The target is a bacterial DNA-binding protein of the MmcQ/YjbR family. Its site is built mostly from loops, which present a cluster of aromatic side chains along with several lysines.

Target sequence: MKRSDVEKYIKEKFDILGEQIFPKYPKFSVFRHKNNKKWFALLMQLSASKLGLESDEMIEVLNLKCSPDLAMVLVDERQIFKAYHMNKKHWISINLNSKISQKTVFNLIEESFSLSK

The binder is a helical minibinder of 71 residues, starting from this sequence: SIIVEILRGYNKKQLEEMESDFNDAADEAFESVMDMMSYTGDEKLADRMRAPLQSVNEFMTDSFTEVLAEQ

In silico complex, binder last:
């Protein structure tokens, strides 16, 4: 799944554009609610080793808010991980270069958006 | 723990509001560390700042979960 698929979905569903507010990390893009400016999604390009994988390839990673109970079921250390950079109790990291389905990613985006409002 | 005993003094609605407020504050703290890292490029300092934040957050989340499960 490509980062552009994520960007397009968020724009079409919520009318929200990613913000490139990270001067040292131009590939990082944050998505926030218009009302309260809370973050609900963060797109990153990271070395796969940052998630604990046995590779240094650069991968696309999407951080989303997730309830602790759902995160406990979802984290498999292959497609979905405890969040990198964010609160590991309430955030997950999704390897977009994995075989994760678009439907799963879009459902998780909607869940994150609902949790953060 | 003394935190758990303190939390037991509140009802479910109060605990849920307190937990929500704590999670919002925790998210803002992690966002501030990201902002610092993105401006300075200092990932080592960011890692050092995140470690105690994560420890406190795990402790508080576990404490809320324990008391709410008793409700």
């Amino acid at each position: 799944m490509k980062r552009s698929d994520v960007e397009k979905y968020i724009k079409e569903k919520f009318d929200i554009l990613g913000e490139q507010i990270f001067p040292k990390y131009p590939k990082f893009s944050v998505f926030r609610h218009k009302n309260n400016k809370k973050w609900f999604a963060l797109l990153m390009q990271l070395s796969a080793s940052k998630l604990g994988l046995e590779s240094d390839e650069m991968i696309e990673v999407l951080n989303l808010k997730c309830s602790p109970d759902l995160a406990m079921v979802l984290v498999d250390e292959r497609q979905i991980f405890k969040a990198y950079h964010m609160n590991k109790k309430h955030w997950i990291s999704i390897n977009l270069n994995s075989k994760i389905s678009q439907k799963t990613v879009f459902n998780l985006i909607e869940e994150s958006f609902s949790l953060s409002k | 723990s003394i935190i758990v005993e303190i939390l037991r003094g509140y009802n479910k609605k109060q605990l849920e509001e307190m937990e929500s407020d704590f999670n919002d504050a925790a998210d803002e703290a992690f966002e501030s560390v990201m902002d610092m890292m993105s401006y300075t490029g200092d990932e080592k300092l960011a890692d050092r700042m995140r470690a105690p934040l994560q420890s406190v957050n795990e402790f508080m989340t576990d404490s809320f979960t324990e008391v709410l499960a008793e409700q």

Its second helix lies against the target's F22, Y25, W39 and H85, while its third follows the target loop from H85 to K89. All structures and binding outcomes here are predictions, with no experimental measurements behind them. Mutations are always in the binder, and each trial is built on and compared with the current lead, initially the starting design.

Trial 1 combines D24Y, S38F and E43W. D24 forms a salt bridge with target K38, S38 rests on target F22 and makes a backbone hydrogen bond to target K24, and E43 pairs with target K50 and hydrogen-bonds to target Y25. The variant ranks lower. It cannot be placed reliably on the target, perhaps because bulky rings replace polar partners.

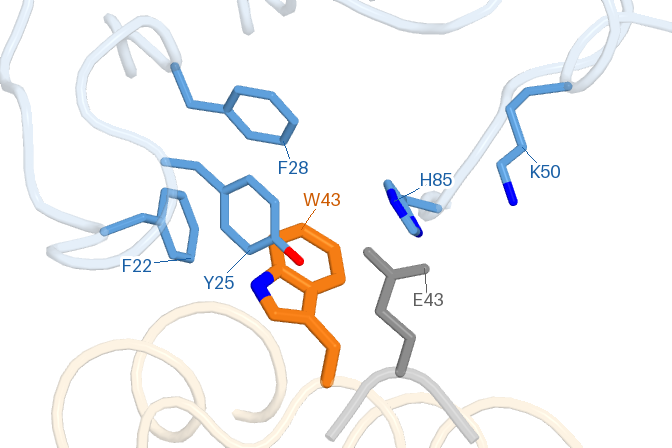
E43W among target F22, Y25, F28, K50 and H85, with the old side chain gray, the new one orange and target residues blue. Here and below, any dashes link polar atoms that lie close in one sampled model; some don't hold up in repeat predictions, and the text doesn't count them.

Trial 2 makes E31K, E43R and Q54I, changing the glutamate against target W39, the glutamate paired with target K50, and a glutamine that hydrogen-bonds to the backbone of target K88. Predicted affinity is lower, and no dependable complex emerges. Reversing acidic charges beside a lysine-rich surface plausibly causes repulsion, though the mutations cannot be separated.

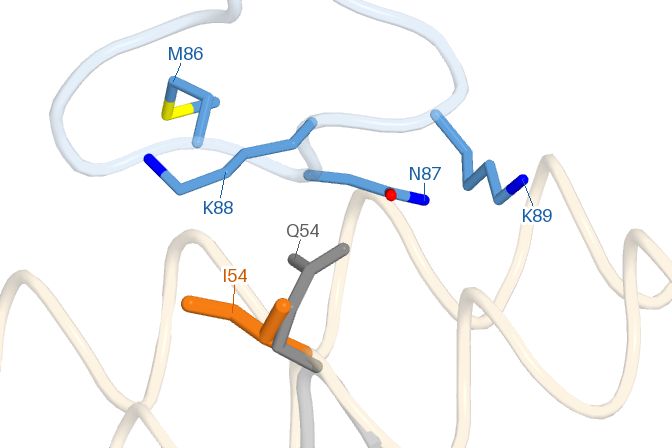
Q54I, superimposed on the earlier design's pose, beside target M86, N87, K88 and K89.

In trial 3, F30T and Y39Q replace rings that lie against target M86 and N87, and target P23, respectively. The modelled interaction gets weaker. The binder's placement is uncertain, but smaller polar side chains would presumably cover less of these loops.

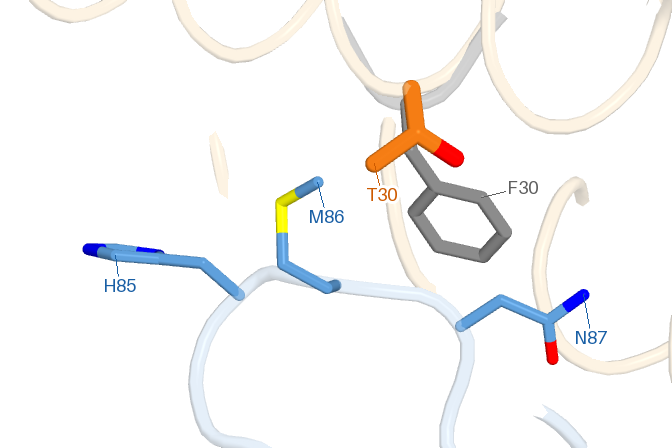
F30T beside target H85, M86 and N87.

Trial 4 tests E43Y alone, at the glutamate that engages target Y25 and K50. This is predicted to impair binding and leaves the docking unresolved. Tyrosine can hydrogen-bond but offers the lysine no charge, which suggests that the carboxylate matters.

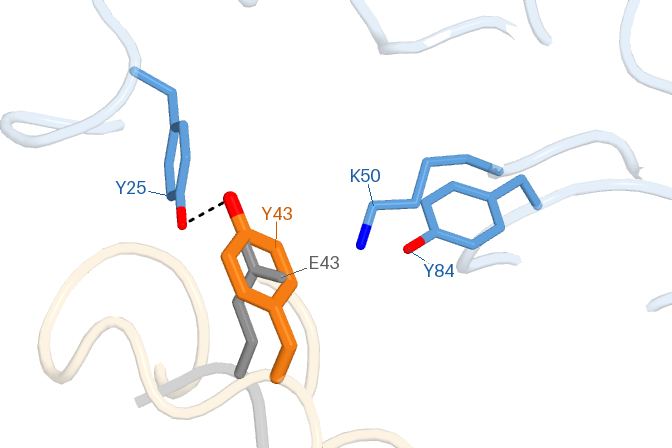
E43Y with target Y25, K50 and Y84.

Trial 5 brings together D35N, E43I and R50L. D35 only grazes target F22, E43 holds its salt bridge to target K50, and R50 lies against and hydrogen-bonds to target H85. The combination ranks lower, with no trustworthy arrangement to inspect. Losing the acid at position 43 may again contribute, and the starting design remains the current lead.

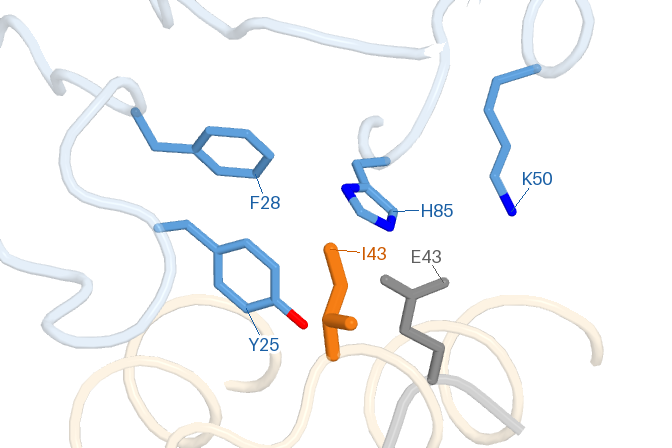
E43I among target Y25, F28, K50 and H85.

Trial 6 makes M34L at the centre of the interface, where methionine reaches target F22, F28, W39, L42 and H85. The mutation is predicted to strengthen binding and is carried forward. Leucine keeps target F22, W39 and H85 but no longer reaches the others. The contacts alone do not explain the gain, although a less flexible side chain may cost less to fix in place.

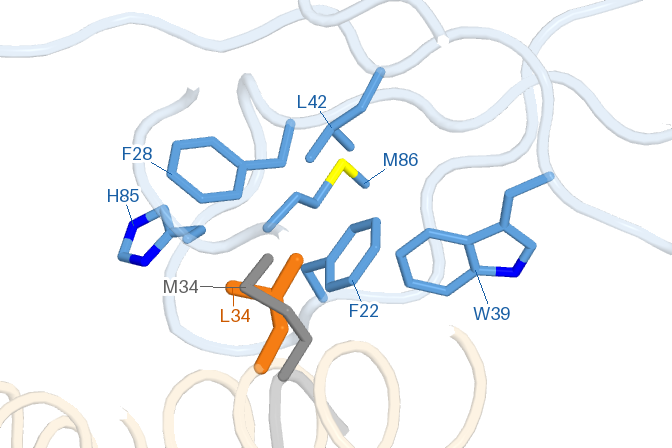
M34L among target F22, F28, W39, L42, H85 and M86.

In trial 7, R50F replaces the arginine that leans on and hydrogen-bonds to target H85. Predicted affinity is far lower, and the complex is poorly defined. A rigid phenyl ring probably cannot reproduce the arginine's long reach and polar tip.

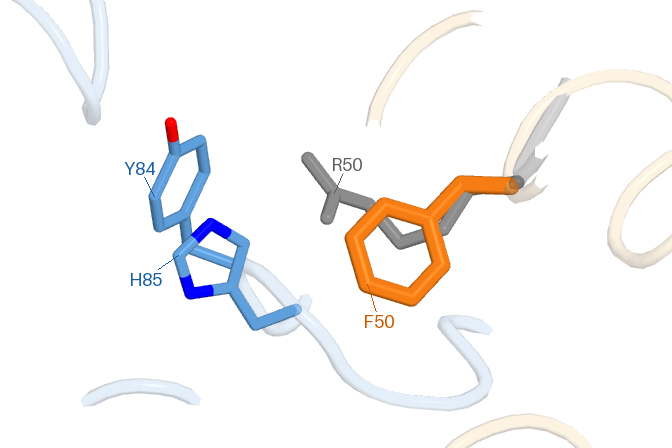
R50F beside target Y84 and H85.

Trial 8 pairs M37E with E58D. M37 sits against target Y25 and H85, and E58 against target K89. The modelled interaction gets stronger, and both mutations enter the current lead. E37 hydrogen-bonds to target Y25, taking over from binder E43, while binder L34 and S38 now also touch that ring. D58 stays against target K89. The reorganization around the tyrosine is an attractive explanation, but neither mutation is tested alone.

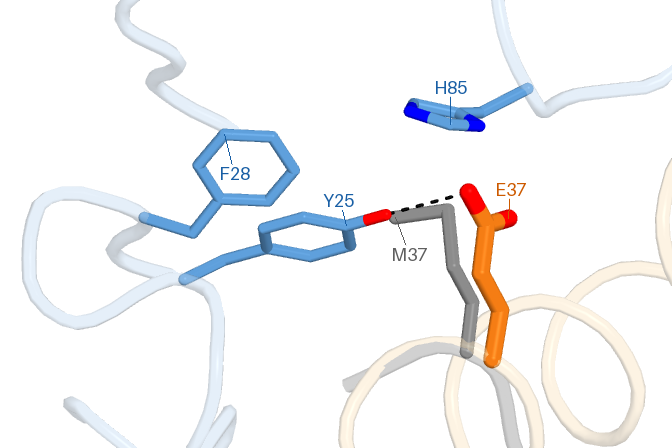
M37E with target Y25, F28 and H85.

Trial 9 introduces E31L where the glutamate lies on target W39. This is predicted to weaken binding. Leucine keeps that contact and adds target V30, but the binder shifts. Its D24 and D27 gain contacts with target K38 and W39, respectively, while its N23 loses target H90 and its F30 loses target N87. The local gain seems to be paid for across the site.

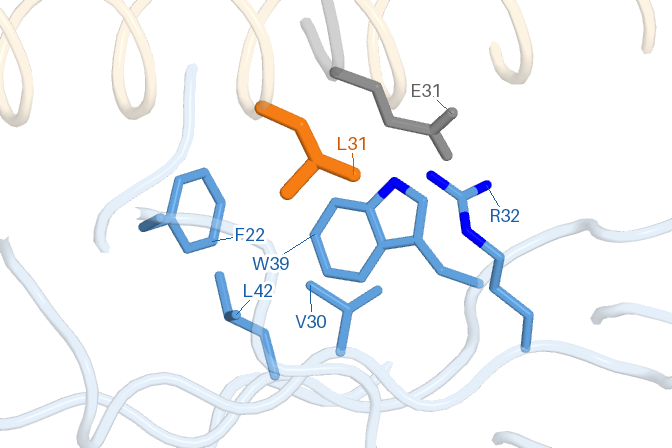
E31L among target F22, V30, R32, W39 and L42.

Trial 10 puts D58P into the third helix, at the aspartate resting on target K89. The variant ranks far lower. Proline scarcely reaches the lysine, and binder Q54 and N57 lose their hydrogen bonds to target N87, although Q54 finds the backbone of target M86. Lacking an amide hydrogen, proline probably distorts the helix.

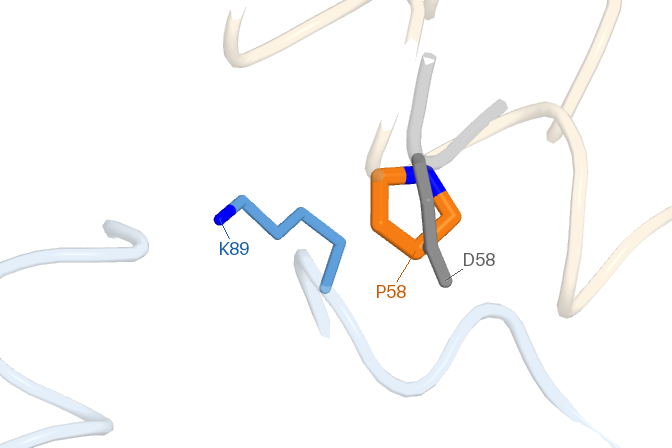
D58P beside target K89.

Trial 11 makes N57A, removing an amide that hydrogen-bonds to target N87. Predicted affinity is higher, and the alanine is kept. It only brushes target N87 and K89, while binder D27 gains packing against target W91. Alanine's preference for helices may outweigh the lost hydrogen bond.

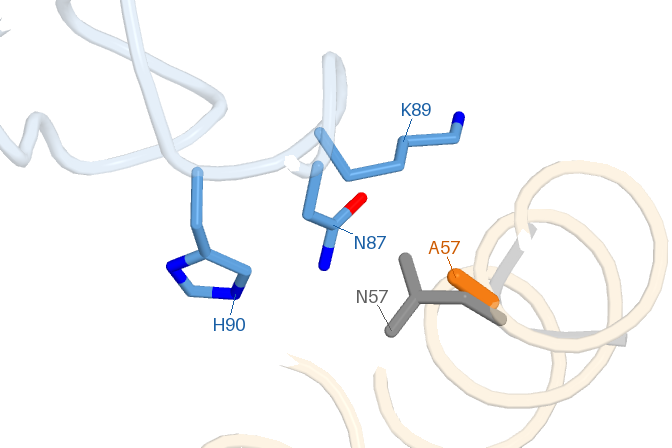
N57A with target N87, K89 and H90.

In trial 12, D62Y replaces the aspartate that forms a salt bridge with target K89. The modelled interaction gets much weaker. Tyrosine finds no lasting partner on the target, so a useful charge pair appears to be lost without compensation.

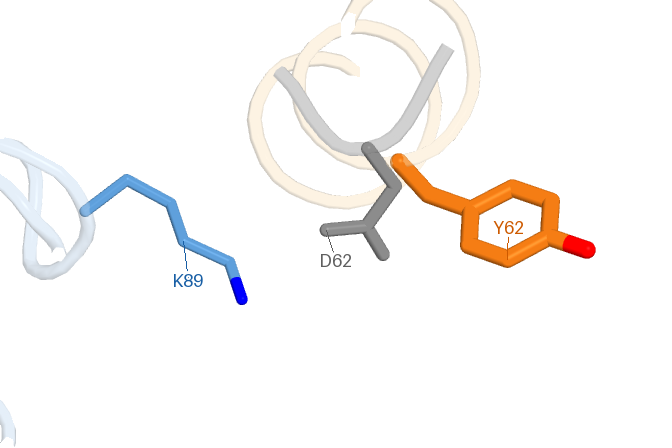
D62Y beside target K89.

Trial 13 tries L34T at the leucine nestled among target F22, Y25, W39 and H85. It ranks lower. Threonine makes only glancing contact with target F22 and H85, and is likely too short and polar to fill this aromatic hollow.

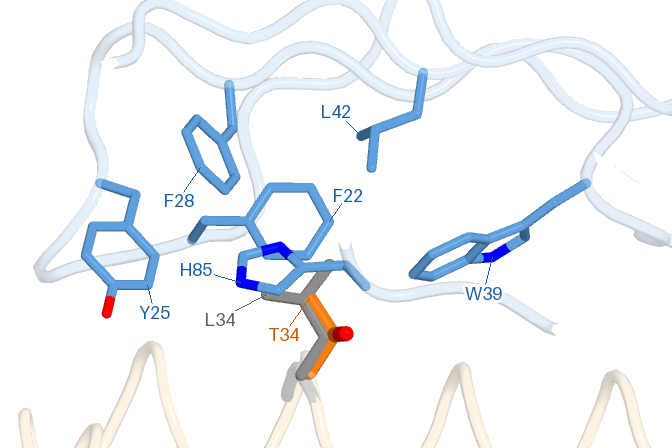
L34T among target F22, Y25, F28, W39, L42 and H85.

Trial 14 combines F30A, L34F and Q54I. F30 covers target M86 and N87, L34 occupies the aromatic hollow, and Q54 hydrogen-bonds to target N87 and the backbone of target K88. Together they are predicted to impair binding severely, and no reliable geometry results. Lost packing, crowding and missing hydrogen bonds could each contribute.

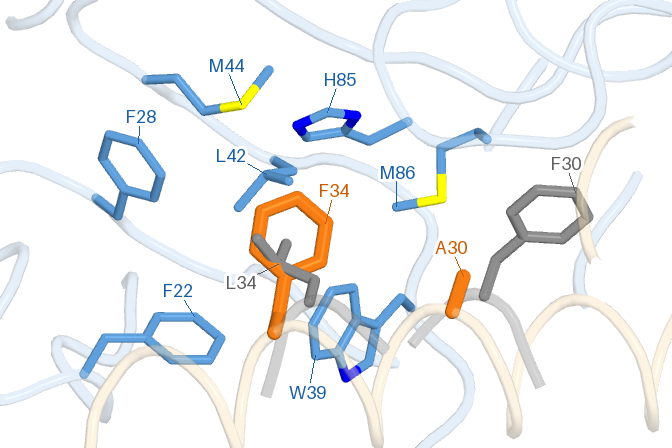
L34F and F30A among target F22, F28, W39, L42, M44, H85 and M86.

Trial 15 makes A57Y and D62I, at the alanine skimming target N87 and K89 and the aspartate paired with that lysine. Predicted affinity is much lower. The binder moves, with Y57 hardly meeting target N87 and I62 holding no consistent contact. As in trial 12, the missing salt bridge is a likely factor, though the tyrosine may add to the cost.

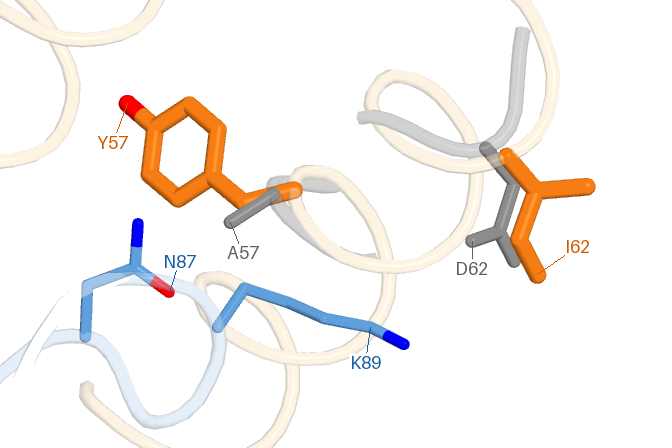
D62I and A57Y beside target N87 and K89.

In trial 16, E37F replaces the glutamate that lies against and hydrogen-bonds to target Y25. This variant ranks far lower. Phenylalanine touches target Y25 and H85, but binder L34 loses the tyrosine, and a backbone hydrogen bond with target K24 passes from binder S38 to Y39. The ring seems to unsettle the fit along this loop while giving up the glutamate's hydrogen bond.

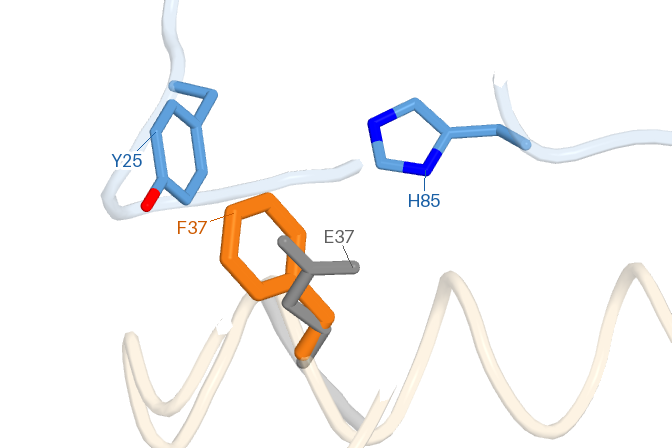
E37F with target Y25 and H85.

Trial 17 groups D27N, S38L and D58Q. D27 pairs with target K65 and hydrogen-bonds to target W91, S38 fits against target F22, K24 and Y25, and D58 touches target K89. The set is predicted to weaken binding greatly, leaving the binder's position in doubt. Neutralized acids and extra bulk at a close backbone approach are both plausible causes.

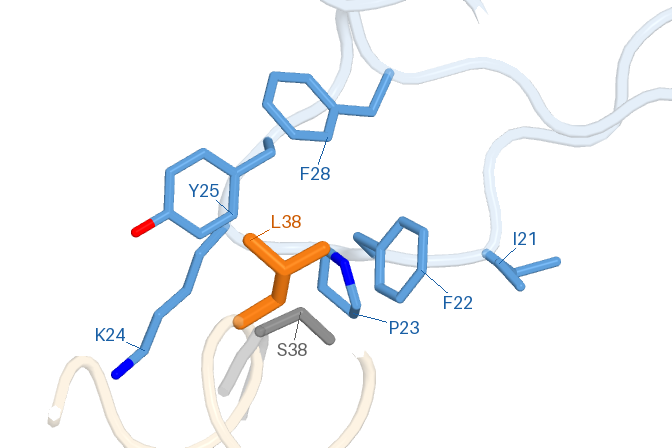
S38L among target I21, F22, P23, K24, Y25 and F28.

Trial 18 combines I2E, E19Y and D35I. Neither I2 nor E19 has a stable target contact, and D35 just grazes target I21. The variant is predicted to improve binding and becomes the current lead. I35 settles on target I21, F22 and W39, Y19 hydrogen-bonds to target H90, and binder Q54 gains packing on target N87, while E2 remains unengaged. A wider hydrophobic patch and the new hydrogen bond may both help, but their shares are unknown.

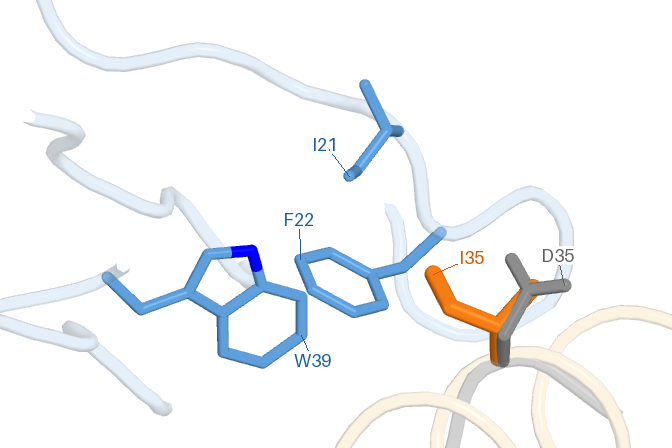
D35I with target I21, F22 and W39.

The best design overall is that of trial 18, which carries I2E, E19Y, M34L, D35I, M37E, N57A and E58D and ranks far higher than the start.

Final sequence: SEIVEILRGYNKKQLEEMYSDFNDAADEAFESVLIMESYTGDEKLADRMRAPLQSVADFMTDSFTEVLAEQ

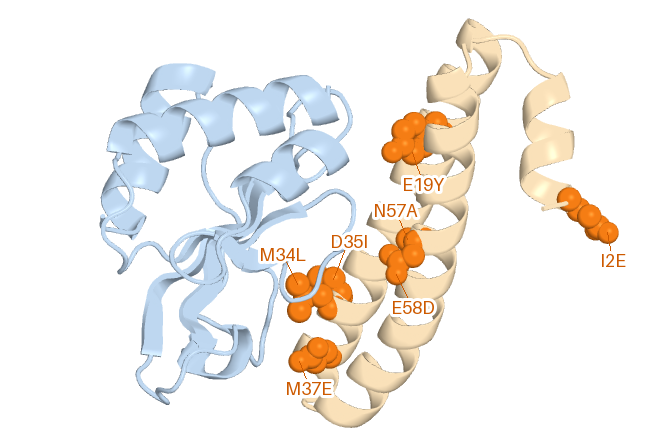
The whole final complex, with the target pale blue, the binder pale orange and side chains that differ from the start as orange spheres.

Against this target, the predictions favor a fitted hydrophobic centre with polar partners around it. At binder position 34, leucine suits the aromatic hollow better than methionine or threonine. The best design flanks it with I35 against target I21, F22 and W39, and F30 over target M86 and N87, although the evidence for these comes from combined mutations. The same caution applies to keeping a small S38 beside the target backbone and hydrogen-bonding side chains at binder Y19 and Q54.

Around that centre, the predictions favor binder E43 facing target K50, D62 facing target K89 and E37 bonding to target Y25, and probably D24 and D27 facing target K38 and K65. They also prefer binder E31 on target W39, R50 on target H85, and a small, helix-friendly alanine at position 57. The changes to avoid are trading these charged side chains for aromatic or aliphatic ones, shrinking the central leucine to a polar residue, and putting proline into the helix that faces target K89.